# Nanobody mutants against an Acinetobacter alpha/beta fold hydrolase

The target, an Acinetobacter alpha/beta fold hydrolase (possibly a single domain of it): YSPAISAASGIDIQNVLQQERAWAGLQTKHLKVGDIEWVYSESGNSSKPTIILIHGLAGSRDNWNRVAYNLTPYYHVIIPDLPAHGDTKIPNDFDLSIPNLTEKLRRFAEAGHFEKNVHIAGHSMGGALALL

The starting nanobody, numbered sequentially along its chain: EVQLVESGGGQVETGGSLRLSCQASGSTSGIDLMAWFRQRPGKEREFVATIFVANDATTYGSSVKGRFTISRDNAKSTVYLQMNSLKPEDTAVYYCYAVIGYSDSWGQGTQVTVSS

All structures and effects described here were predicted by computation, and none was measured in an experiment.

1. The first mutant changed the nanobody's D to E at position 32 (CDR1) and F to T at position 52 (CDR2). D32 had rested against target A121, and F52 against target I51 and H119. The predicted effect was positive, and this became the working design. E32 also reached target G122, while T52 and nanobody T59 both formed hydrogen bonds to target H119. A small hydroxyl side chain may suit that histidine better than a phenyl ring, although either change could account for the gain.

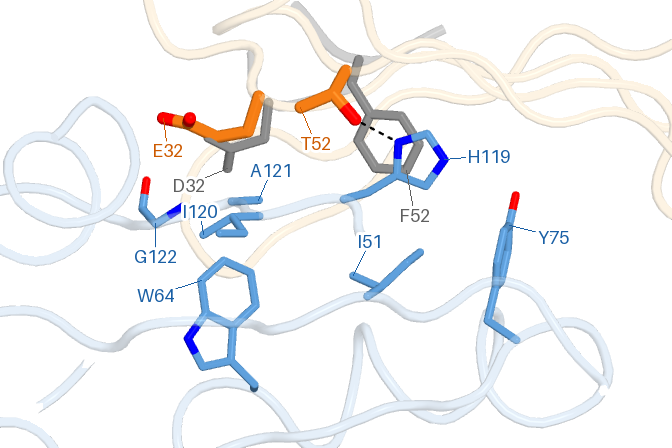
F to T at position 52 and D to E at position 32, with old side chains in gray, new ones in orange and target residues, including H119, A121 and G122, in blue. These views use one predicted model apiece and draw its polar contacts as dashes; the text counts only contacts that most of the models share.

2. Next came A to T at position 54 (CDR2) and Y to F at position 102 (CDR3). A54 had touched target L131. Y102 had lain among target H55, N63, W64 and H123, hydrogen-bonding to the backbone of target G56. The pair was predicted to be strongly deleterious, with no reliable binding pose. Phenylalanine lacks tyrosine's hydroxyl, so losing the backbone bond was a plausible cause.

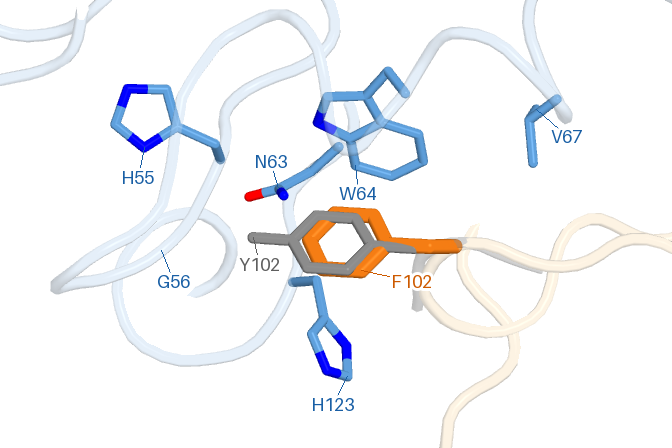
Y to F at position 102, near target G56, N63 and W64.

3. Two CDR3 neighbors changed together, G to S at position 101 and Y to A at position 102. G101 had only grazed target W64 and H123, whereas Y102 had packed against both and bonded to target G56. The predicted effect was sharply negative, and the nanobody could not be placed with confidence. Alanine was probably too short to supply either the packing or the bond.

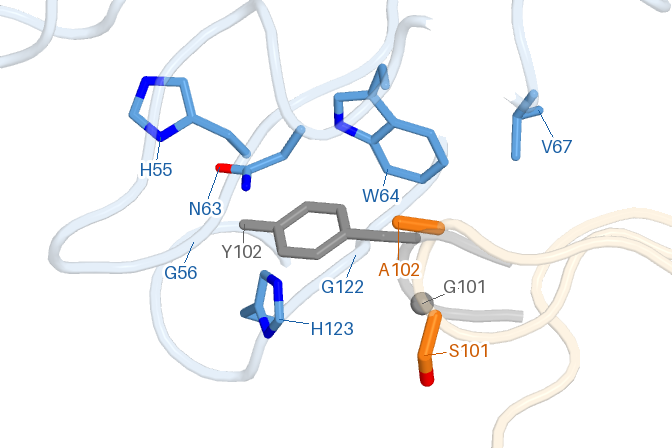
Y to A at position 102 and G to S at position 101, near target G56, W64 and H123.

4. This mutant combined T to F at position 50 (CDR2), Y to L at position 97 (CDR3) and Y to I at position 102. T50 had hydrogen-bonded to target Y75 and touched target H119, Y97 had covered target N70 and L71, and Y102 had bonded to target G56. A large negative effect was predicted, and no dependable complex emerged. None of the replacement side chains can hydrogen-bond, which may have cost two separate anchors.

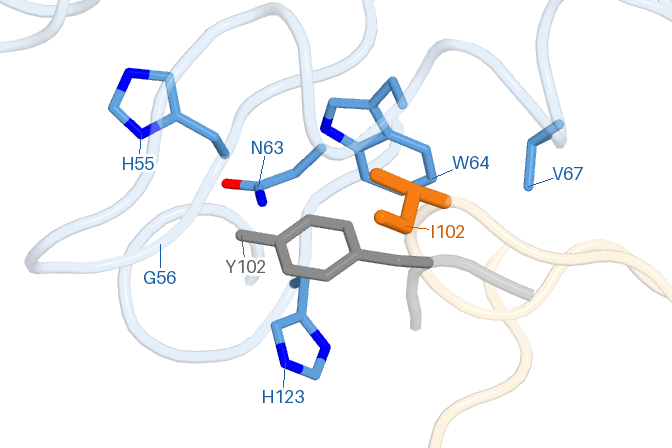
Y to I at position 102, laid onto the earlier pose near target G56, N63 and W64.

5. T to P at position 50 was paired with Y to I at position 97. The threonine had bonded to target Y75, and the tyrosine had lain against N70 and L71 in a target helix. These changes were predicted to be highly deleterious, leaving the pose uncertain. Proline can disrupt a strand and has no hydroxyl, while isoleucine offers less surface than an aromatic ring; either could have mattered.

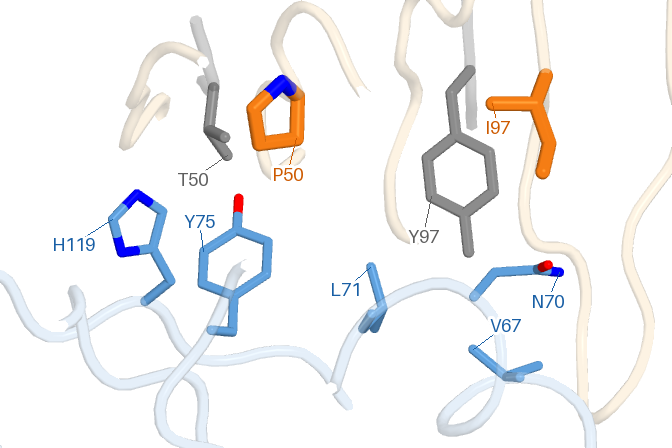
T to P at position 50 and Y to I at position 97, near target N70, L71 and Y75.

6. Within CDR2, the changes were T to L at position 50 and T to I at position 52. These threonines had hydrogen-bonded to target Y75 and H119, respectively. The predicted effect was strongly negative. L50 still touched target Y75 and I52 still touched target H119, but both bonds were gone, and nanobody E32 lost its packing on target A121 and G122. Nonpolar contact seemed a poor substitute for the hydroxyls.

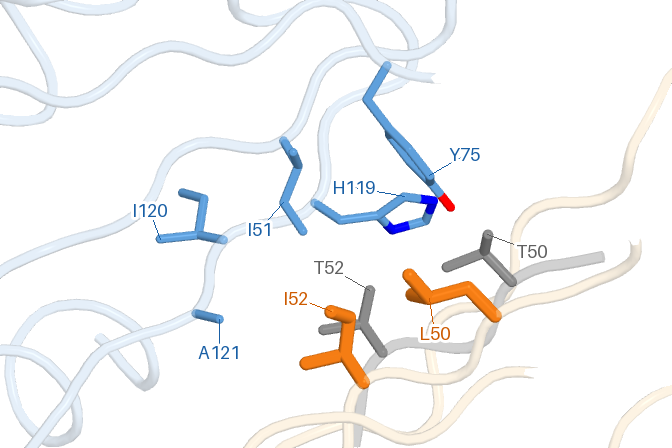
T to I at position 52 and T to L at position 50, near target Y75 and H119.

7. The next mutant carried E to I at position 32, L to E at position 33 (CDR1) and G to E at position 101. E32 had packed against target A121 and G122, L33 had met target I51, and G101 had brushed target W64 and H123. The combination was predicted to be severely deleterious and gave no trustworthy pose. Putting a charge against target I51 may have been costly, though that change was not tested alone.

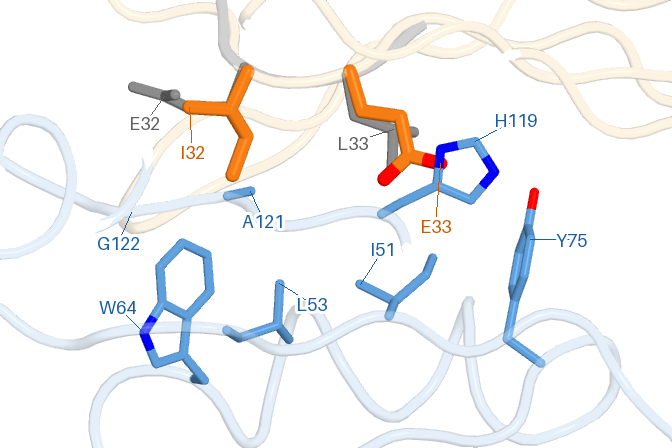
E to I at position 32 and L to E at position 33, laid onto the earlier pose near target I51, A121 and G122.

8. A to G at position 54 accompanied G to L at position 101. A54 had contacted target L131, and G101 had skimmed target W64 and H123. This mutant was predicted to be beneficial and replaced the working design. G54 made no consistent contact, L101 only grazed target W64 and G122, and nanobody Y102 stopped packing on target H123. Nanobody E32, however, gained a hydrogen bond to the backbone of target G122, so the benefit may have been indirect.

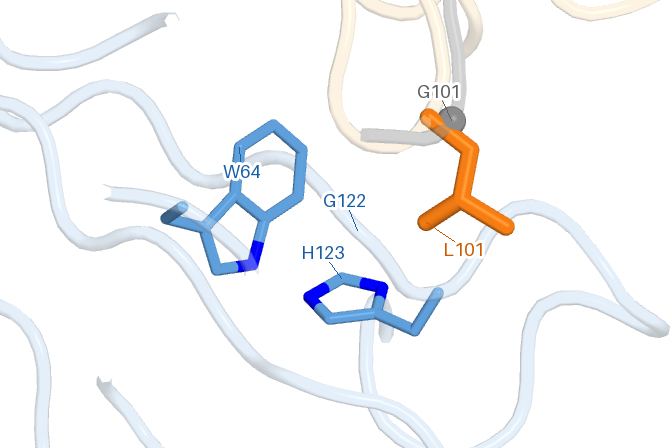
G to L at position 101, near target W64, G122 and H123.

9. In CDR3, the changes were L to F at position 101 and Y to M at position 102. L101 had lightly touched target W64 and G122, while Y102 had packed on target H55, N63 and W64 and bonded to target G56. The predicted effect was heavily negative, with no well-defined pose. Methionine can pack, but was unlikely to replace the backbone bond.

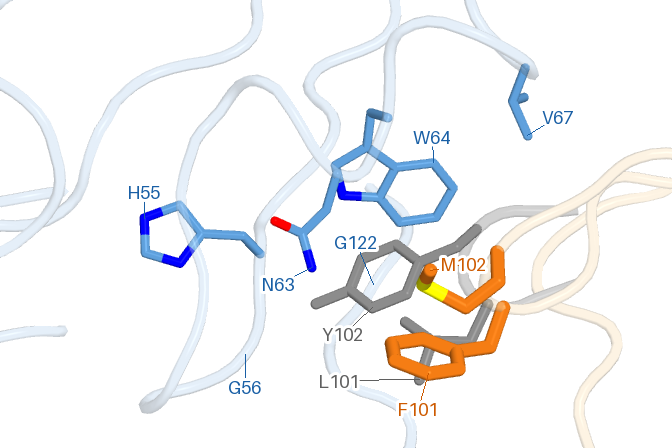
Y to M at position 102 and L to F at position 101, laid onto the earlier pose near target G56, W64 and G122.

10. E to I at position 32 was combined with Y to K at position 102. E32 had hydrogen-bonded to target S124 and the backbone of target G122, and Y102 to the backbone of target G56. Together they were predicted to be very deleterious, and the placement became unreliable. Isoleucine cannot make glutamate's bonds, and lysine's flexible, positively charged side chain may have fitted the tyrosine's site poorly.

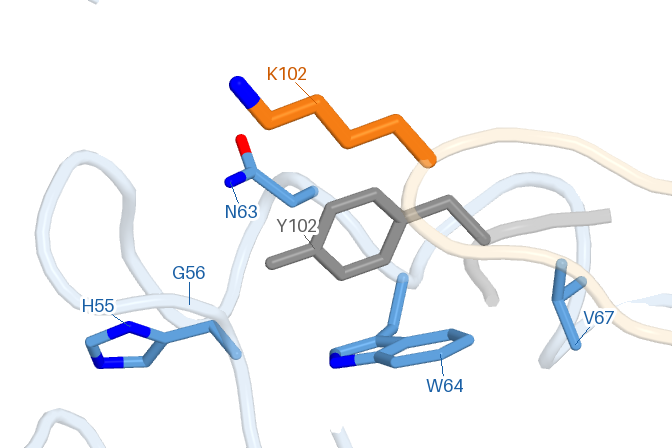
Y to K at position 102, near target H55, G56, N63 and W64.

11. This mutant brought together E to T at position 32, L to R at position 101 and S to Y at position 103 (CDR3). E32 had bonded to target G122 and S124; L101 had grazed target W64 and G122, and S103 target V67. The prediction was of a large negative effect, without a credible pose. Threonine may have been too short to reach glutamate's partners, and the bulkier CDR3 residues may have crowded the interface.

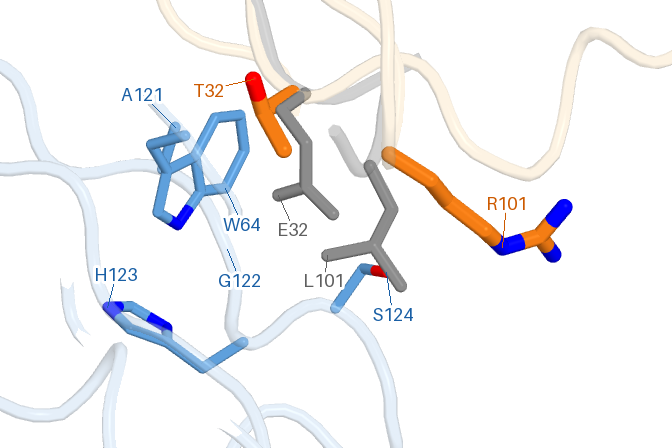
E to T at position 32 and L to R at position 101, laid onto the earlier pose near target W64, G122 and S124.

12. CDR2 received T to V at position 50 and A to M at position 57. T50 had bonded to target Y75 and packed on target H119, which A57 only just reached. The predicted effect was very negative, and the binding geometry was left unresolved. Valine has nearly threonine's shape without its hydroxyl, which suggested that the bond mattered, although the larger methionine could also have been responsible.

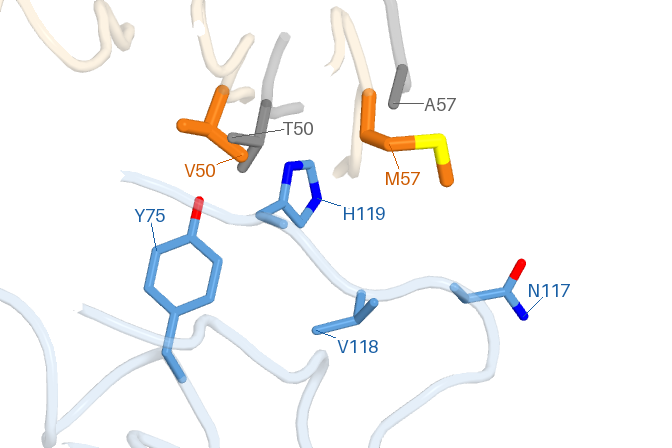
A to M at position 57 and T to V at position 50, near target Y75 and H119.

13. The changes here were I to H at position 51 (CDR2), L to S at position 101 and Y to E at position 102. Nanobody I51 had made no lasting contact, L101 had brushed target W64 and G122, and Y102 had bonded to target G56 while packing on target H55, N63 and W64. The predicted effect was positive, making this the new working design. E102 kept the G56 bond and the packing on target N63 and W64, and added a hydrogen bond to N63. H51 and S101 made only glancing contacts, while nanobody N55 gained a bond to the backbone of target V118. The added polar contacts may explain the gain, but no change was isolated.

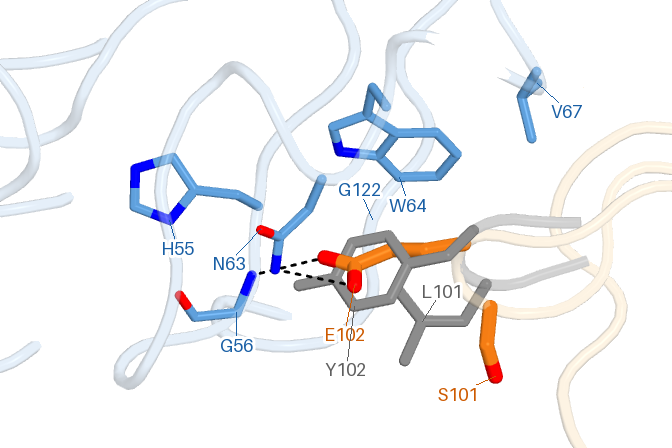
Y to E at position 102 and L to S at position 101, near target G56, N63 and W64.

14. Next were H to Q at position 51, T to Q at position 52 and E to I at position 102. H51 had grazed target H119, T52 had bonded to it, and E102 had bonded to target G56 and N63. The set was predicted to be strongly deleterious and yielded no convincing pose. Isoleucine could make neither of glutamate's bonds, and glutamine, though polar, may have been too long for position 52.

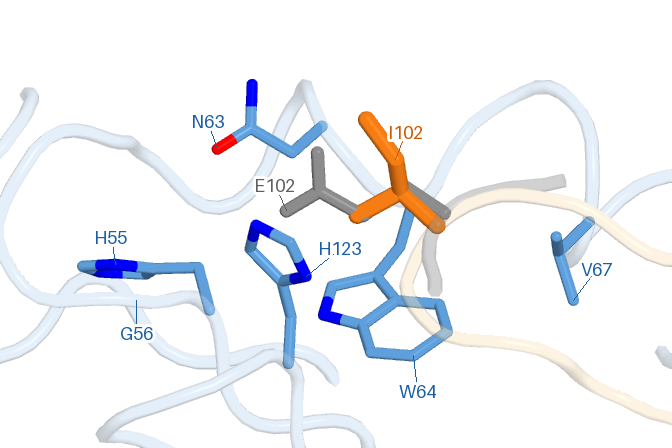
E to I at position 102, near target G56, N63 and W64.

15. One change fell in each CDR: E to I at position 32, T to I at position 50 and D to N at position 104. The old residues had hydrogen-bonded to target G122, Y75 and N70, respectively. The predicted effect was steeply negative, and the pose was in doubt. The isoleucines removed hydrogen-bonding groups, which might suffice as an explanation, so little could be learned about the asparagine.

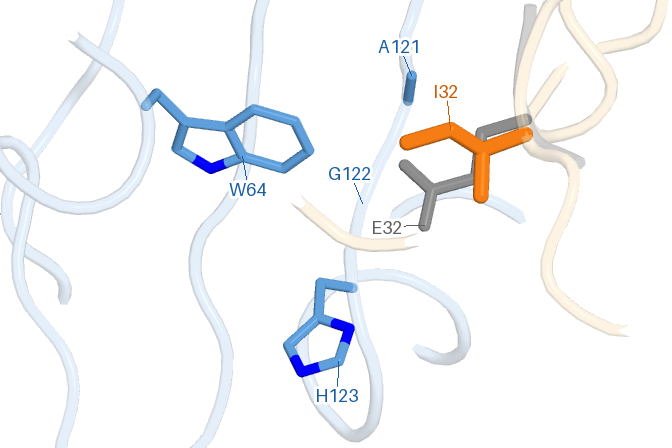
E to I at position 32, near target A121 and G122.

16. A to R at position 57 went with D to S at position 104. A57 had packed against target H119, while D104 had touched target V67 and bonded to target N70. The mutant was predicted to be highly deleterious, with no secure placement. Arginine may have been too large beside the histidine, or serine too short to reach the asparagine.

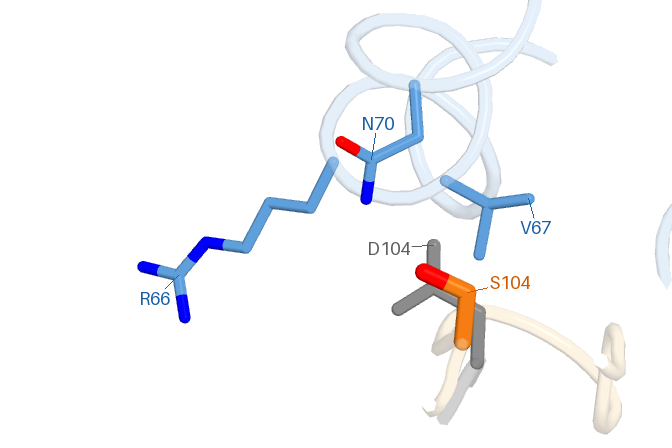
D to S at position 104, laid onto the earlier pose near target R66, V67 and N70.

17. This mutant had L to M at position 33, S to R at position 103 and D to P at position 104. L33 and S103 had lightly touched target I51 and V67, respectively, and D104 had bonded to target N70. A strongly negative effect was predicted, and no clear pose was found. Proline could not keep aspartate's side-chain bond and may have distorted CDR3.

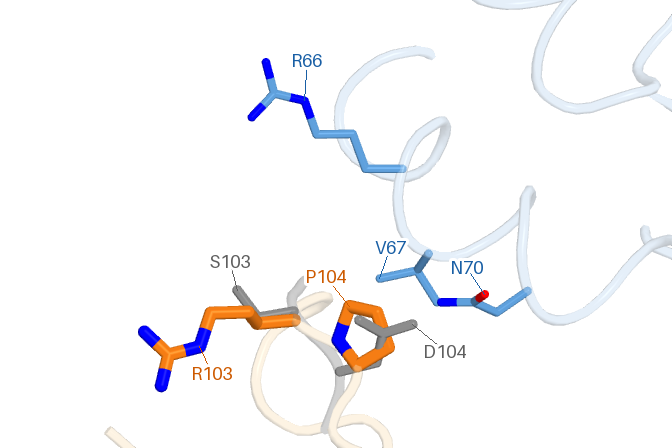
D to P at position 104 and S to R at position 103, laid onto the earlier pose near target R66, V67 and N70.

18. G to S at position 30 (CDR1) was combined with T to L at position 52 and E to Y at position 102. G30 had no regular contact, T52 had bonded to target H119, and E102 had bonded to target G56 and N63. The changes were predicted to be very deleterious. L52 packed on target H119 and I120 without a hydrogen bond, Y102 kept the G56 bond but not the one to N63, and S30 made no stable contact. Nanobody E32 and N55 also lost their bonds to the backbone of target G122 and V118. Since earlier working designs had carried Y102, the wider loss of hydrogen bonds seemed a likelier cause than the tyrosine alone.

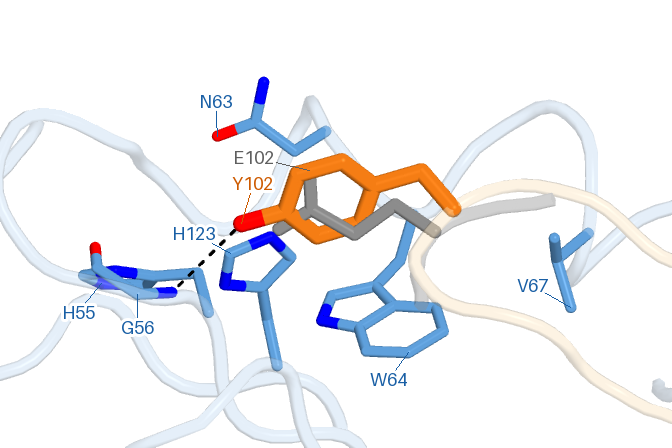
E to Y at position 102, near target G56, N63, W64 and H123.

The best design overall was mutant 13, which carried E32, H51, T52, G54, S101 and E102. It had a confidently modelled interface and was predicted to be far better than the starting nanobody.

Its sequence was: EVQLVESGGGQVETGGSLRLSCQASGSTSGIELMAWFRQRPGKEREFVATHTVGNDATTYGSSVKGRFTISRDNAKSTVYLQMNSLKPEDTAVYYCYAVISESDSWGQGTQVTVSS

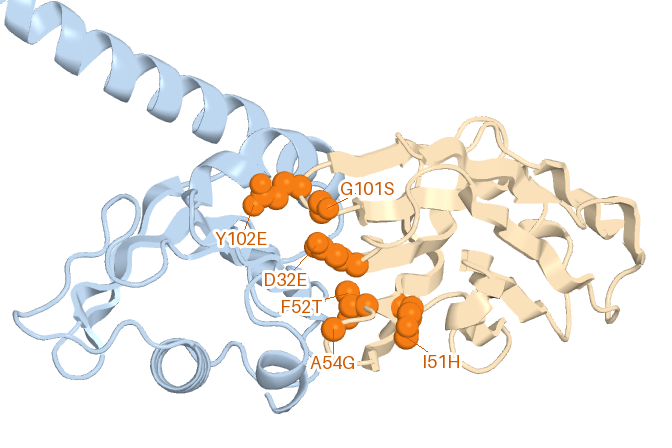
The whole final complex, with the target in pale blue, the nanobody in pale orange and side chains that differ from the start as orange spheres.

For this target, the predictions favored well-placed hydrogen bonds supported by aromatic packing. Nanobody position 102 was best served by a side chain able to bond to the backbone of target G56: tyrosine did so, and the best design's glutamate also bonded to target N63. Small hydroxyl-bearing threonines suited positions 50 and 52, facing target Y75 and H119, with T59 also bonding to H119. Glutamate at position 32 reached the backbone of target G122, asparagine at 55 that of target V118 and I120, and aspartate at 104 bonded to target N70.

The supporting packing came from nanobody F37 and F47 around target Y74, Y97 against target N70 and L71, and V99 against target W64 and V67. Of these, only Y97 was varied. Position 101 touched the target lightly and held glycine, leucine or serine in successive working designs.

The predictions argued against nonpolar replacements at positions 32, 50, 52 and 102, lysine at 102, large residues at 57 or 103, and giving up Y97 or D104. Because every mutant combined changes, these preferences remained inferences from recurring patterns.